# Reading a nanobody interface with a HicA family toxin

Target sequence: MRLPRDVSGPELVKALRTLGYESTRQRGSHLRVTTQQGGQHHEVVPNHRSIKTGTLSGILKSIAAHHRMTVDELLAILKL

Starting nanobody sequence: QVQLQESGGGLVQAGGSLRLSCAASGTITNVLFNGWYRQAPGKEREFVAAIATDDRLYYADSVKGRFTISRDNAKNTVYLQMNSLKPEDTAVYYCAVLFFNARANRPERYWGQGTQVTVSS

Structure prediction before any mutation:
């Protein structure tokens, strides 16, 4: 499965609003987001202009697992 | 209540083509995407393709370049054009609508009943 390239932290946080993620605070170069959809889930998103592919993969896998979907389905929801 | 009905399945020789259709009845609110899945004997149901609400297309790696998902909003119908079919593509194909269920506060799926696609060598 191929991940989108050149996704920024702010872009990812904006896209995650589709699944109810809202920013709670910024700690250094990281954005913290929380959703209540499907239960409470927290994630940390690097506030970088381009998130490294490995880091993006880990974040997407964590979010997909919480919502009981595949990363492919998540990408379609996020429109990334 | 929403109902999804697939059609267009059948028996085809390897290298052939089929076009699946998914007609929806009823209104679905909070749609996230329309998709196709498949389930081969003895395997779990797997994602095949999706068309997002902004018409972006997403494909599983195993079908990319061979399958095309499309939507006709006037007919409330989603299609899967399947070209260059292989025996490995043999499965029951299901259409689905992923939507946000506000009462349950989570994404959920409506499923069609499935249509058999069999690819012989």
């Amino acid at each position: 499965m191929r991940l989108p390239r050149d996704v920024s932290g702010p872009e990812l946080v904006k896209a995650l609003r589709t699944l109810g993620y809202e920013s709670t605070r910024q700690r250094g170069s990281h954005l913290r987001v929380t959703t209540q959809q499907g239960g409470q889930h927290h994630e940390v998103v690097p506030n970088h202009r381009s998130i490294k592919t490995g880091t993006l993969s880990g974040i997407l896998k964590s979010i997909a697992a919480h919502h009981r979907m595949t990363v492919d389905e998540l990408l379609a929801i996020l429109k990334l | 209540q929403v109902q999804l009905q697939e059609s267009g399945g059948g028996l085809v020789q390897a290298g052939g083509s089929l076009r699946l259709s998914c007609a929806a009845s009823g209104t679905i609110t909070n749609v996230l995407f329309n998709g196709w899945y498949r389930q081969a004997p003895g395997k779990e149901r797997e994602f095949v393709a999706a068309i997002a609400t902004d018409d972006r297309l997403y494909y599983a790696d195993s079908v990319k370049g061979r399958f095309t998902i499309s939507r006709d909003n006037a007919k409330n119908t989603v299609y899967l054009q399947m070209n260059s079919l292989k025996p490995e593509d043999t499965a029951v194909y299901y259409c689905a609508v992923l939507f946000f269920n506000a009462r349950a506060n989570r994404p959920e799926r409506y499923w069609g009943q499935g249509t058999q696609v069999t690819v012989s060598s």

The target is a HicA family toxin from a type II toxin-antitoxin system of Verrucomicrobiota. Every structure and outcome here is computed, and none is measured. Residues are numbered sequentially along each chain, not by an antibody scheme.

The site centers on a helical stretch of the target carrying D72, E73, L75, A76 and I77, flanked by loops bearing Q36 to G38, M69 and K79. The starting binder lays L32 and F33 of CDR1 against this helix, while its framework residues F47 and Y37 meet target D72 and E73. CDR2 gathers around target K79. CDR3 reaches the target's Q37 loop and M69, and its R109 forms a salt bridge with target E73.

Each variant is built on the current lead, initially the starting design, and compared with it. All replacements are in the binder.

## 1. F100Y + N105I

Predicted affinity falls with F100Y + N105I. Both CDR3 positions still rest against target Q37, and I105 keeps the backbone-to-backbone hydrogen bond with target G38. Isoleucine has no side-chain amide, however, and the bond to the target's Q36 backbone disappears. Binder T53 and D61 also lose hydrogen bonds. These polar losses may outweigh the new contacts near target H67 and R68.

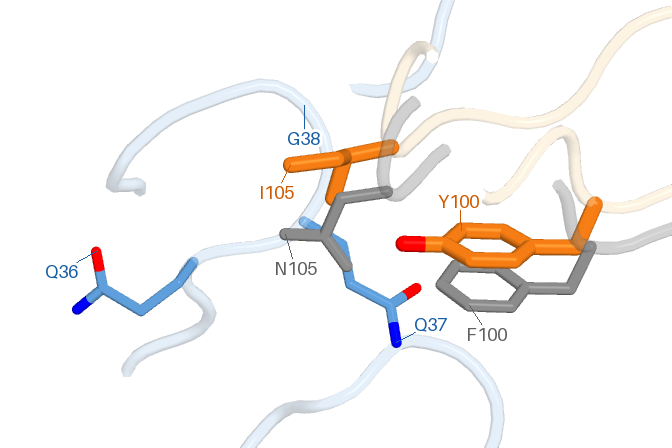
N105I and F100Y beside target Q36, Q37 and G38, with old side chains in gray, new ones in orange and target residues in blue. These views use one predicted model apiece and draw its polar contacts as dashes; the description keeps to bonds found in a majority of the models.

## 2. T53I + L98P + N105P

T53I + L98P + N105P is strongly disfavored by the calculation. No reliable placement emerges, so only the old contacts can guide us. Isoleucine cannot reproduce the hydrogen bond from T53 to target K79. Proline restricts the backbone and lacks an amide hydrogen, so it could distort CDR3 where L98 meets target I77 and N105 pairs with target G38.

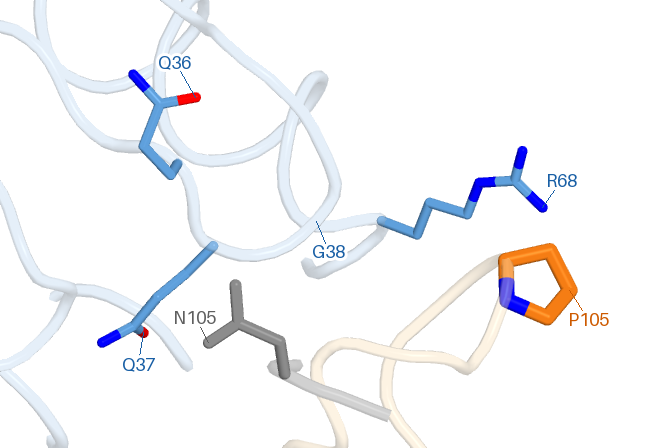
N105P near target Q36, Q37, G38 and R68, with the variant laid onto the earlier design's pose.

## 3. F33V + N105S + R109Q

With F33V + N105S + R109Q, predicted affinity is much lower. The F33 ring covers target E73, A76 and I77, which the smaller valine only grazes. S105 lets go of the target's Q37 loop, and neutral Q109 gives up the salt bridge to E73. The binder moves, and its Y37 loses E73 too. Several anchors fail together, so no single replacement can be blamed.

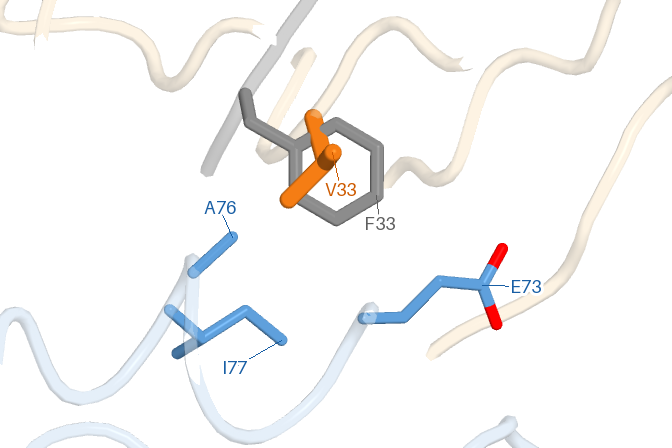
F33V beside target E73, A76 and I77.

## 4. T53S + D54Y + Y58F

Predicted affinity is about unchanged by T53S + D54Y + Y58F, all in CDR2. Serine loses the hydrogen bond to target K79, while Y54 lies against that lysine as the aspartate did. F58 keeps target A76 and trades L75 for M1. This edge of the interface seems to tolerate rearrangement, although gains and losses could be cancelling.

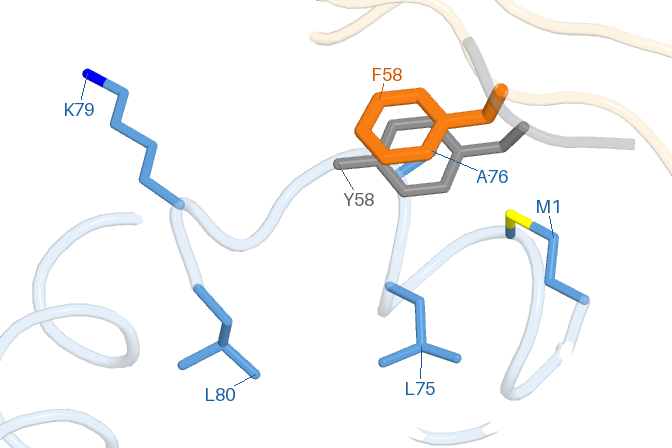
Y58F among target M1, L75, A76, K79 and L80.

## 5. Y58D + F100Y + N105T

Y58D + F100Y + N105T is expected to hurt badly, and the binder cannot be placed with confidence. Aspartate replaces a ring that covers target L75 and A76, putting a charge by a nonpolar patch and near the acidic D72. Threonine branches close to the backbone and may disturb the pairing of position 105 with target G38. Either explanation is plausible, but neither is isolated.

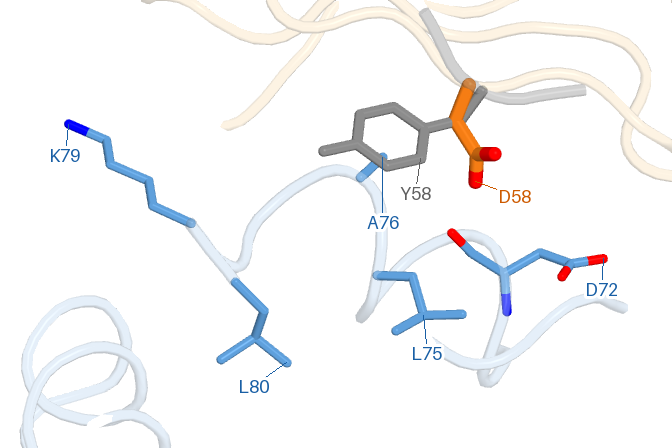
Y58D with target D72, L75, A76, K79 and L80.

## 6. F100Y + P107V

Predicted affinity rises with F100Y + P107V. The CDR3 partners stay the same: Y100 lies against target Q37 and V107 against target M69. Binder R109 gains a hydrogen bond to the target's R68 backbone, while CDR2 loses some hold on K79. Valine may suit the methionine or relax the loop, but the contacts do not clearly explain the gain. Both replacements enter the current lead.

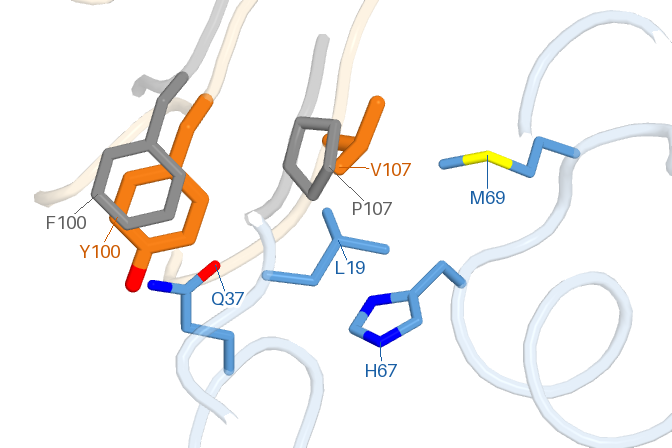
P107V and F100Y with target L19, Q37, H67 and M69.

## 7. A52N + L98V

The calculation favors A52N + L98V. A52 in CDR2 only brushes target A76, whereas asparagine hydrogen-bonds to its backbone and touches K79. Binder T53 and R56 recover their hydrogen bonds to K79 as well. In CDR3, L98 has only marginal contact by now, and V98 has no lasting partner. An amide satisfying an exposed backbone carbonyl near the helix end is the likelier explanation, though not a proven one. The pair is carried forward.

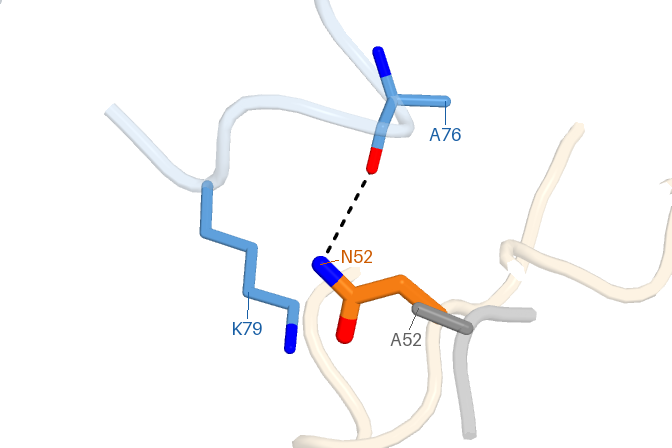
A52N beside target A76 and K79.

## 8. D54K + N105D

Predicted affinity falls sharply with D54K + N105D. In the current lead, D54 forms a salt bridge with target K79, and lysine turns that attraction into possible repulsion. D105 retains target Q37 and G38 but loses the bond to the Q36 backbone, as aspartate cannot donate a hydrogen bond the way asparagine does. Since neutral Y54 was tolerated in variant 4, the new charges may matter more than the lost bridge.

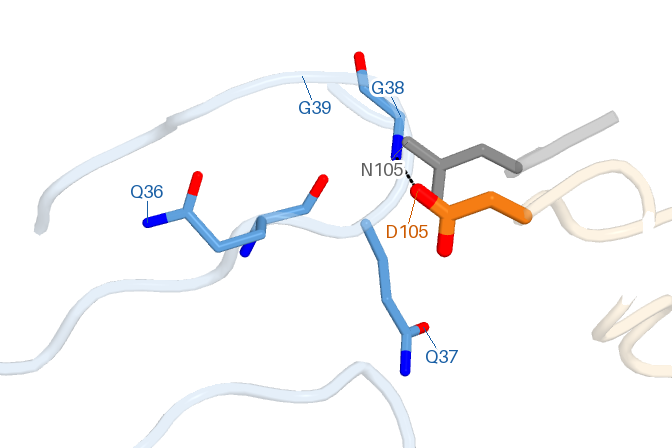
N105D beside target Q36, Q37, G38 and G39.

## 9. I28V + L32Y + Y100K

I28V + L32Y + Y100K is expected to help. L32 in CDR1 touches only target I77. Tyrosine keeps that contact, reaches target T18, and hydrogen-bonds to both the T18 backbone and Q37. Position 28 stays off the target, and K100 lies against Q37 as tyrosine did. Binder N105 loses its extra bonds to the target backbone but keeps its backbone pairing with G38. Y32 offers the clearest structural rationale, though its effect is not separated from the others. All three join the current lead.

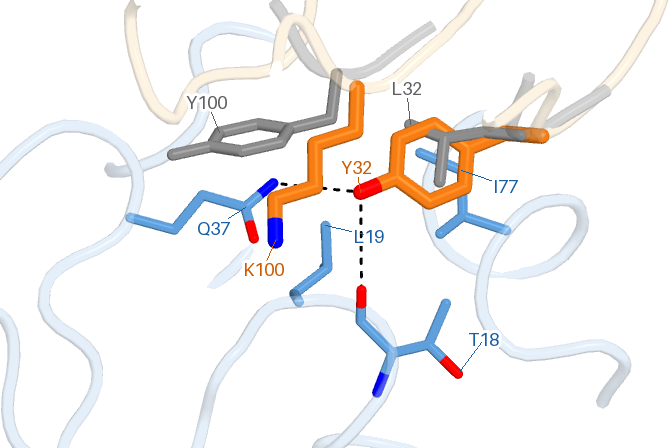
L32Y and Y100K with target T18, L19, Q37 and I77.

## 10. R56Q + K100R

The calculation is essentially indifferent to R56Q + K100R. In CDR2, Q56 exchanges a hydrogen bond to the target's K79 backbone for simple contact with that residue. R100 rests against target Q37, as phenylalanine, tyrosine and lysine do, which suggests that position 100 accepts varied long or bulky side chains. The current lead stays.

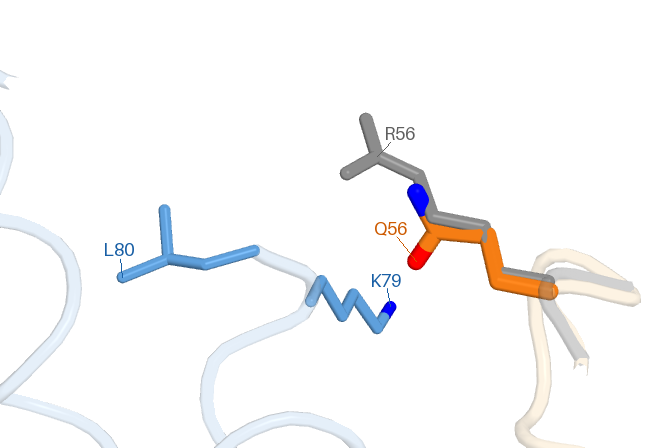
R56Q beside target K79 and L80.

## 11. F33L + Y59L

F33L + Y59L leaves predicted affinity about level. Leucine at 33 loses target A76 but still covers E73 and I77, unlike the valine of variant 3. Y59 only skims target D72, so little is given up when L59 makes no contact. A sufficiently long hydrophobic side chain seems to serve at 33, even without a ring. Neither replacement is kept.

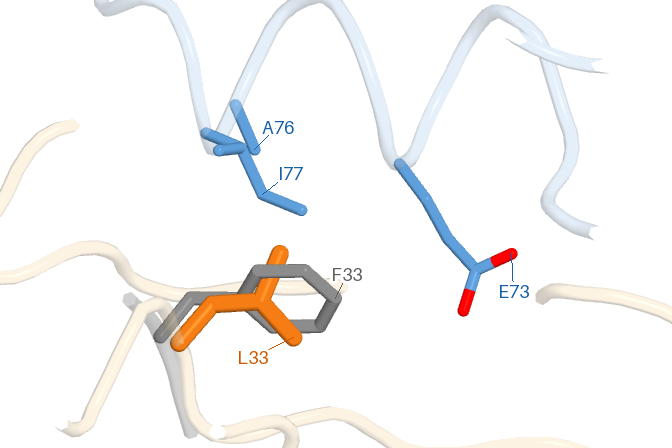
F33L against target E73, A76 and I77.

## 12. Y32F + N52G + R109N

Predicted affinity is far lower for Y32F + N52G + R109N. Without the hydroxyl, F32 keeps target I77 but loses T18 and Q37. Glycine gives up the bond to the target's A76 backbone, and N109 loses the E73 salt bridge. As in variant 3, removing R109 coincides with a displaced binder whose Y37 leaves E73. That repetition suggests the bridge helps to position the binder.

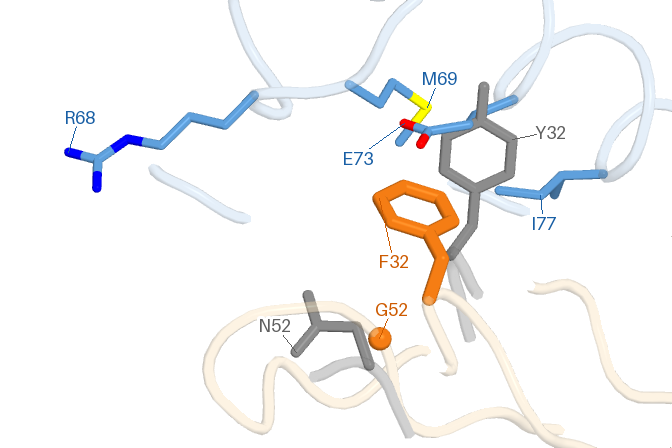
Y32F and N52G with target R68, M69, E73 and I77, the old binder laid onto the new pose.

## 13. T53D + Y58F

T53D + Y58F is expected to make little difference. D53 turns a hydrogen bond with target K79 into a salt bridge. F58 still covers target L75 and A76 but loses L80 and the hydrogen bonds to the L75 and L80 backbone. The effects may offset each other, though variant 4 also suggests that the ring at 58 matters more than its hydroxyl. The current lead is retained.

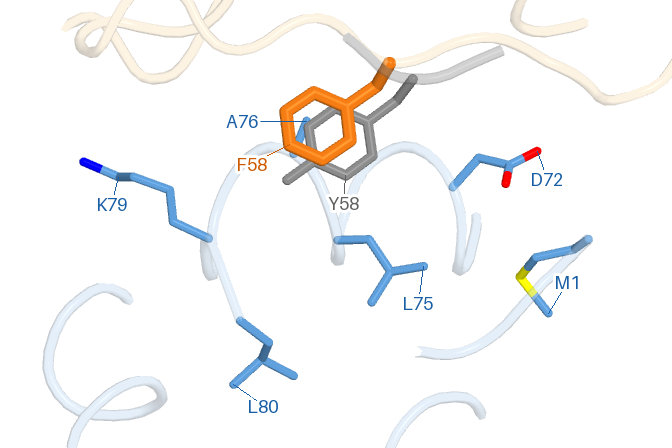
Y58F among target M1, D72, L75, A76, K79 and L80.

## 14. F33W + N52R + V107I

The calculation strongly disfavors F33W + N52R + V107I. W33 keeps target E73 and I77 but loses A76, and I107 adds target L19 to M69. R52 hydrogen-bonds to the target's A76 and I77 backbone, yet brings a positive charge close to K79, which binder T53 and D54 hold less well. Repulsion or crowding may outweigh the added contacts.

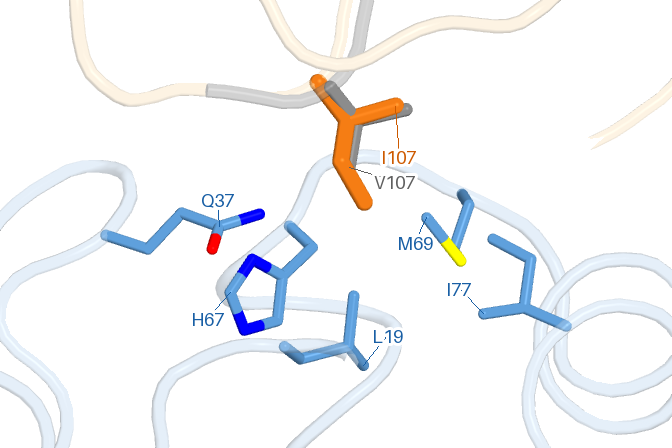
V107I with target L19, Q37, H67, M69 and I77.

## 15. N52D + K100Y

N52D + K100Y is expected to hurt. D52 touches target K79 without forming a salt bridge and loses the bond to the A76 backbone, consistent with a need for a donor there. Y100 still meets target Q37, but binder Y32 loses its hydrogen bond to that residue. Either loss could contribute.

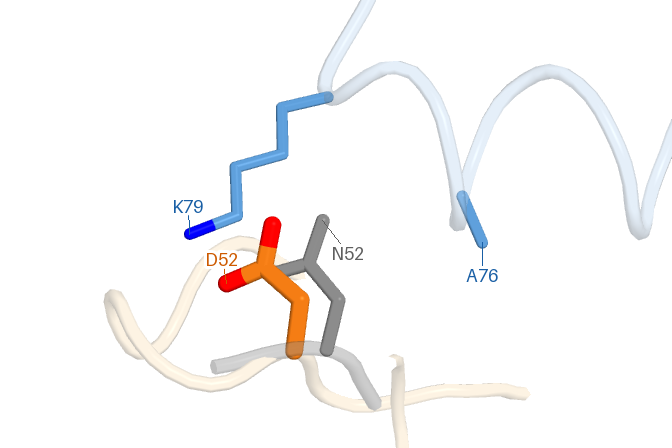
N52D beside target A76 and K79.

## 16. N52F + N105T

Predicted affinity falls steeply with N52F + N105T. F52 makes no bond to the target's A76 backbone and instead lies against E73, while T105 leaves target Q37 and G38 altogether. The binder adopts a different orientation, perhaps because both flanks of the interface have lost a polar anchor.

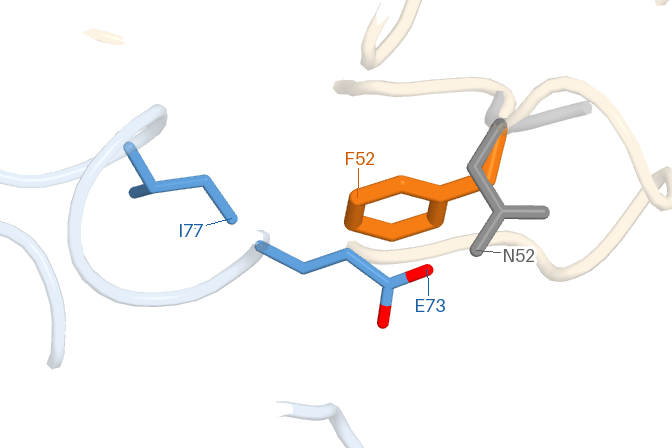
N52F with target E73 and I77, the old binder laid onto the new pose.

## What this target wants from a binder

The best design overall is variant 9, which differs from the start by I28V + L32Y + A52N + L98V + F100K + P107V. Its predicted affinity is far higher, and its interface is modelled with confidence.

Final nanobody sequence: QVQLQESGGGLVQAGGSLRLSCAASGTVTNVYFNGWYRQAPGKEREFVAAINTDDRLYYADSVKGRFTISRDNAKNTVYLQMNSLKPEDTAVYYCAVVFKNARANRVERYWGQGTQVTVSS

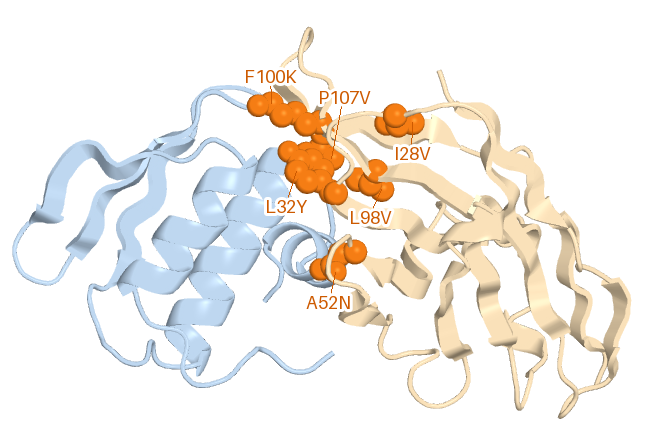
The whole final complex, with the target in pale blue, the binder in pale orange and side chains that differ from the start as orange spheres.

The predictions favor hydrophobic cover over the target helix: phenylalanine or leucine at binder position 33, a ring at 58 over target L75 and A76, and framework F47 against D72 and E73. Valine at 107 suits target M69. Around this core they favor well-placed polar groups, with binder R109 and Y37 on target E73, Y32 reaching T18 and Q37, N52 on the A76 backbone, and N105 paired with G38.

Binder positions 53, 56, 59 and 100 appear more forgiving, and neutral or acidic side chains at 53 and 54 seem compatible with target K79. The predictions argue against positive charge at 52 or 54, aspartate at 58, valine at 33, new prolines in CDR3, and replacing N52, N105 or R109. Because every variant combines replacements, each of these preferences remains an inference.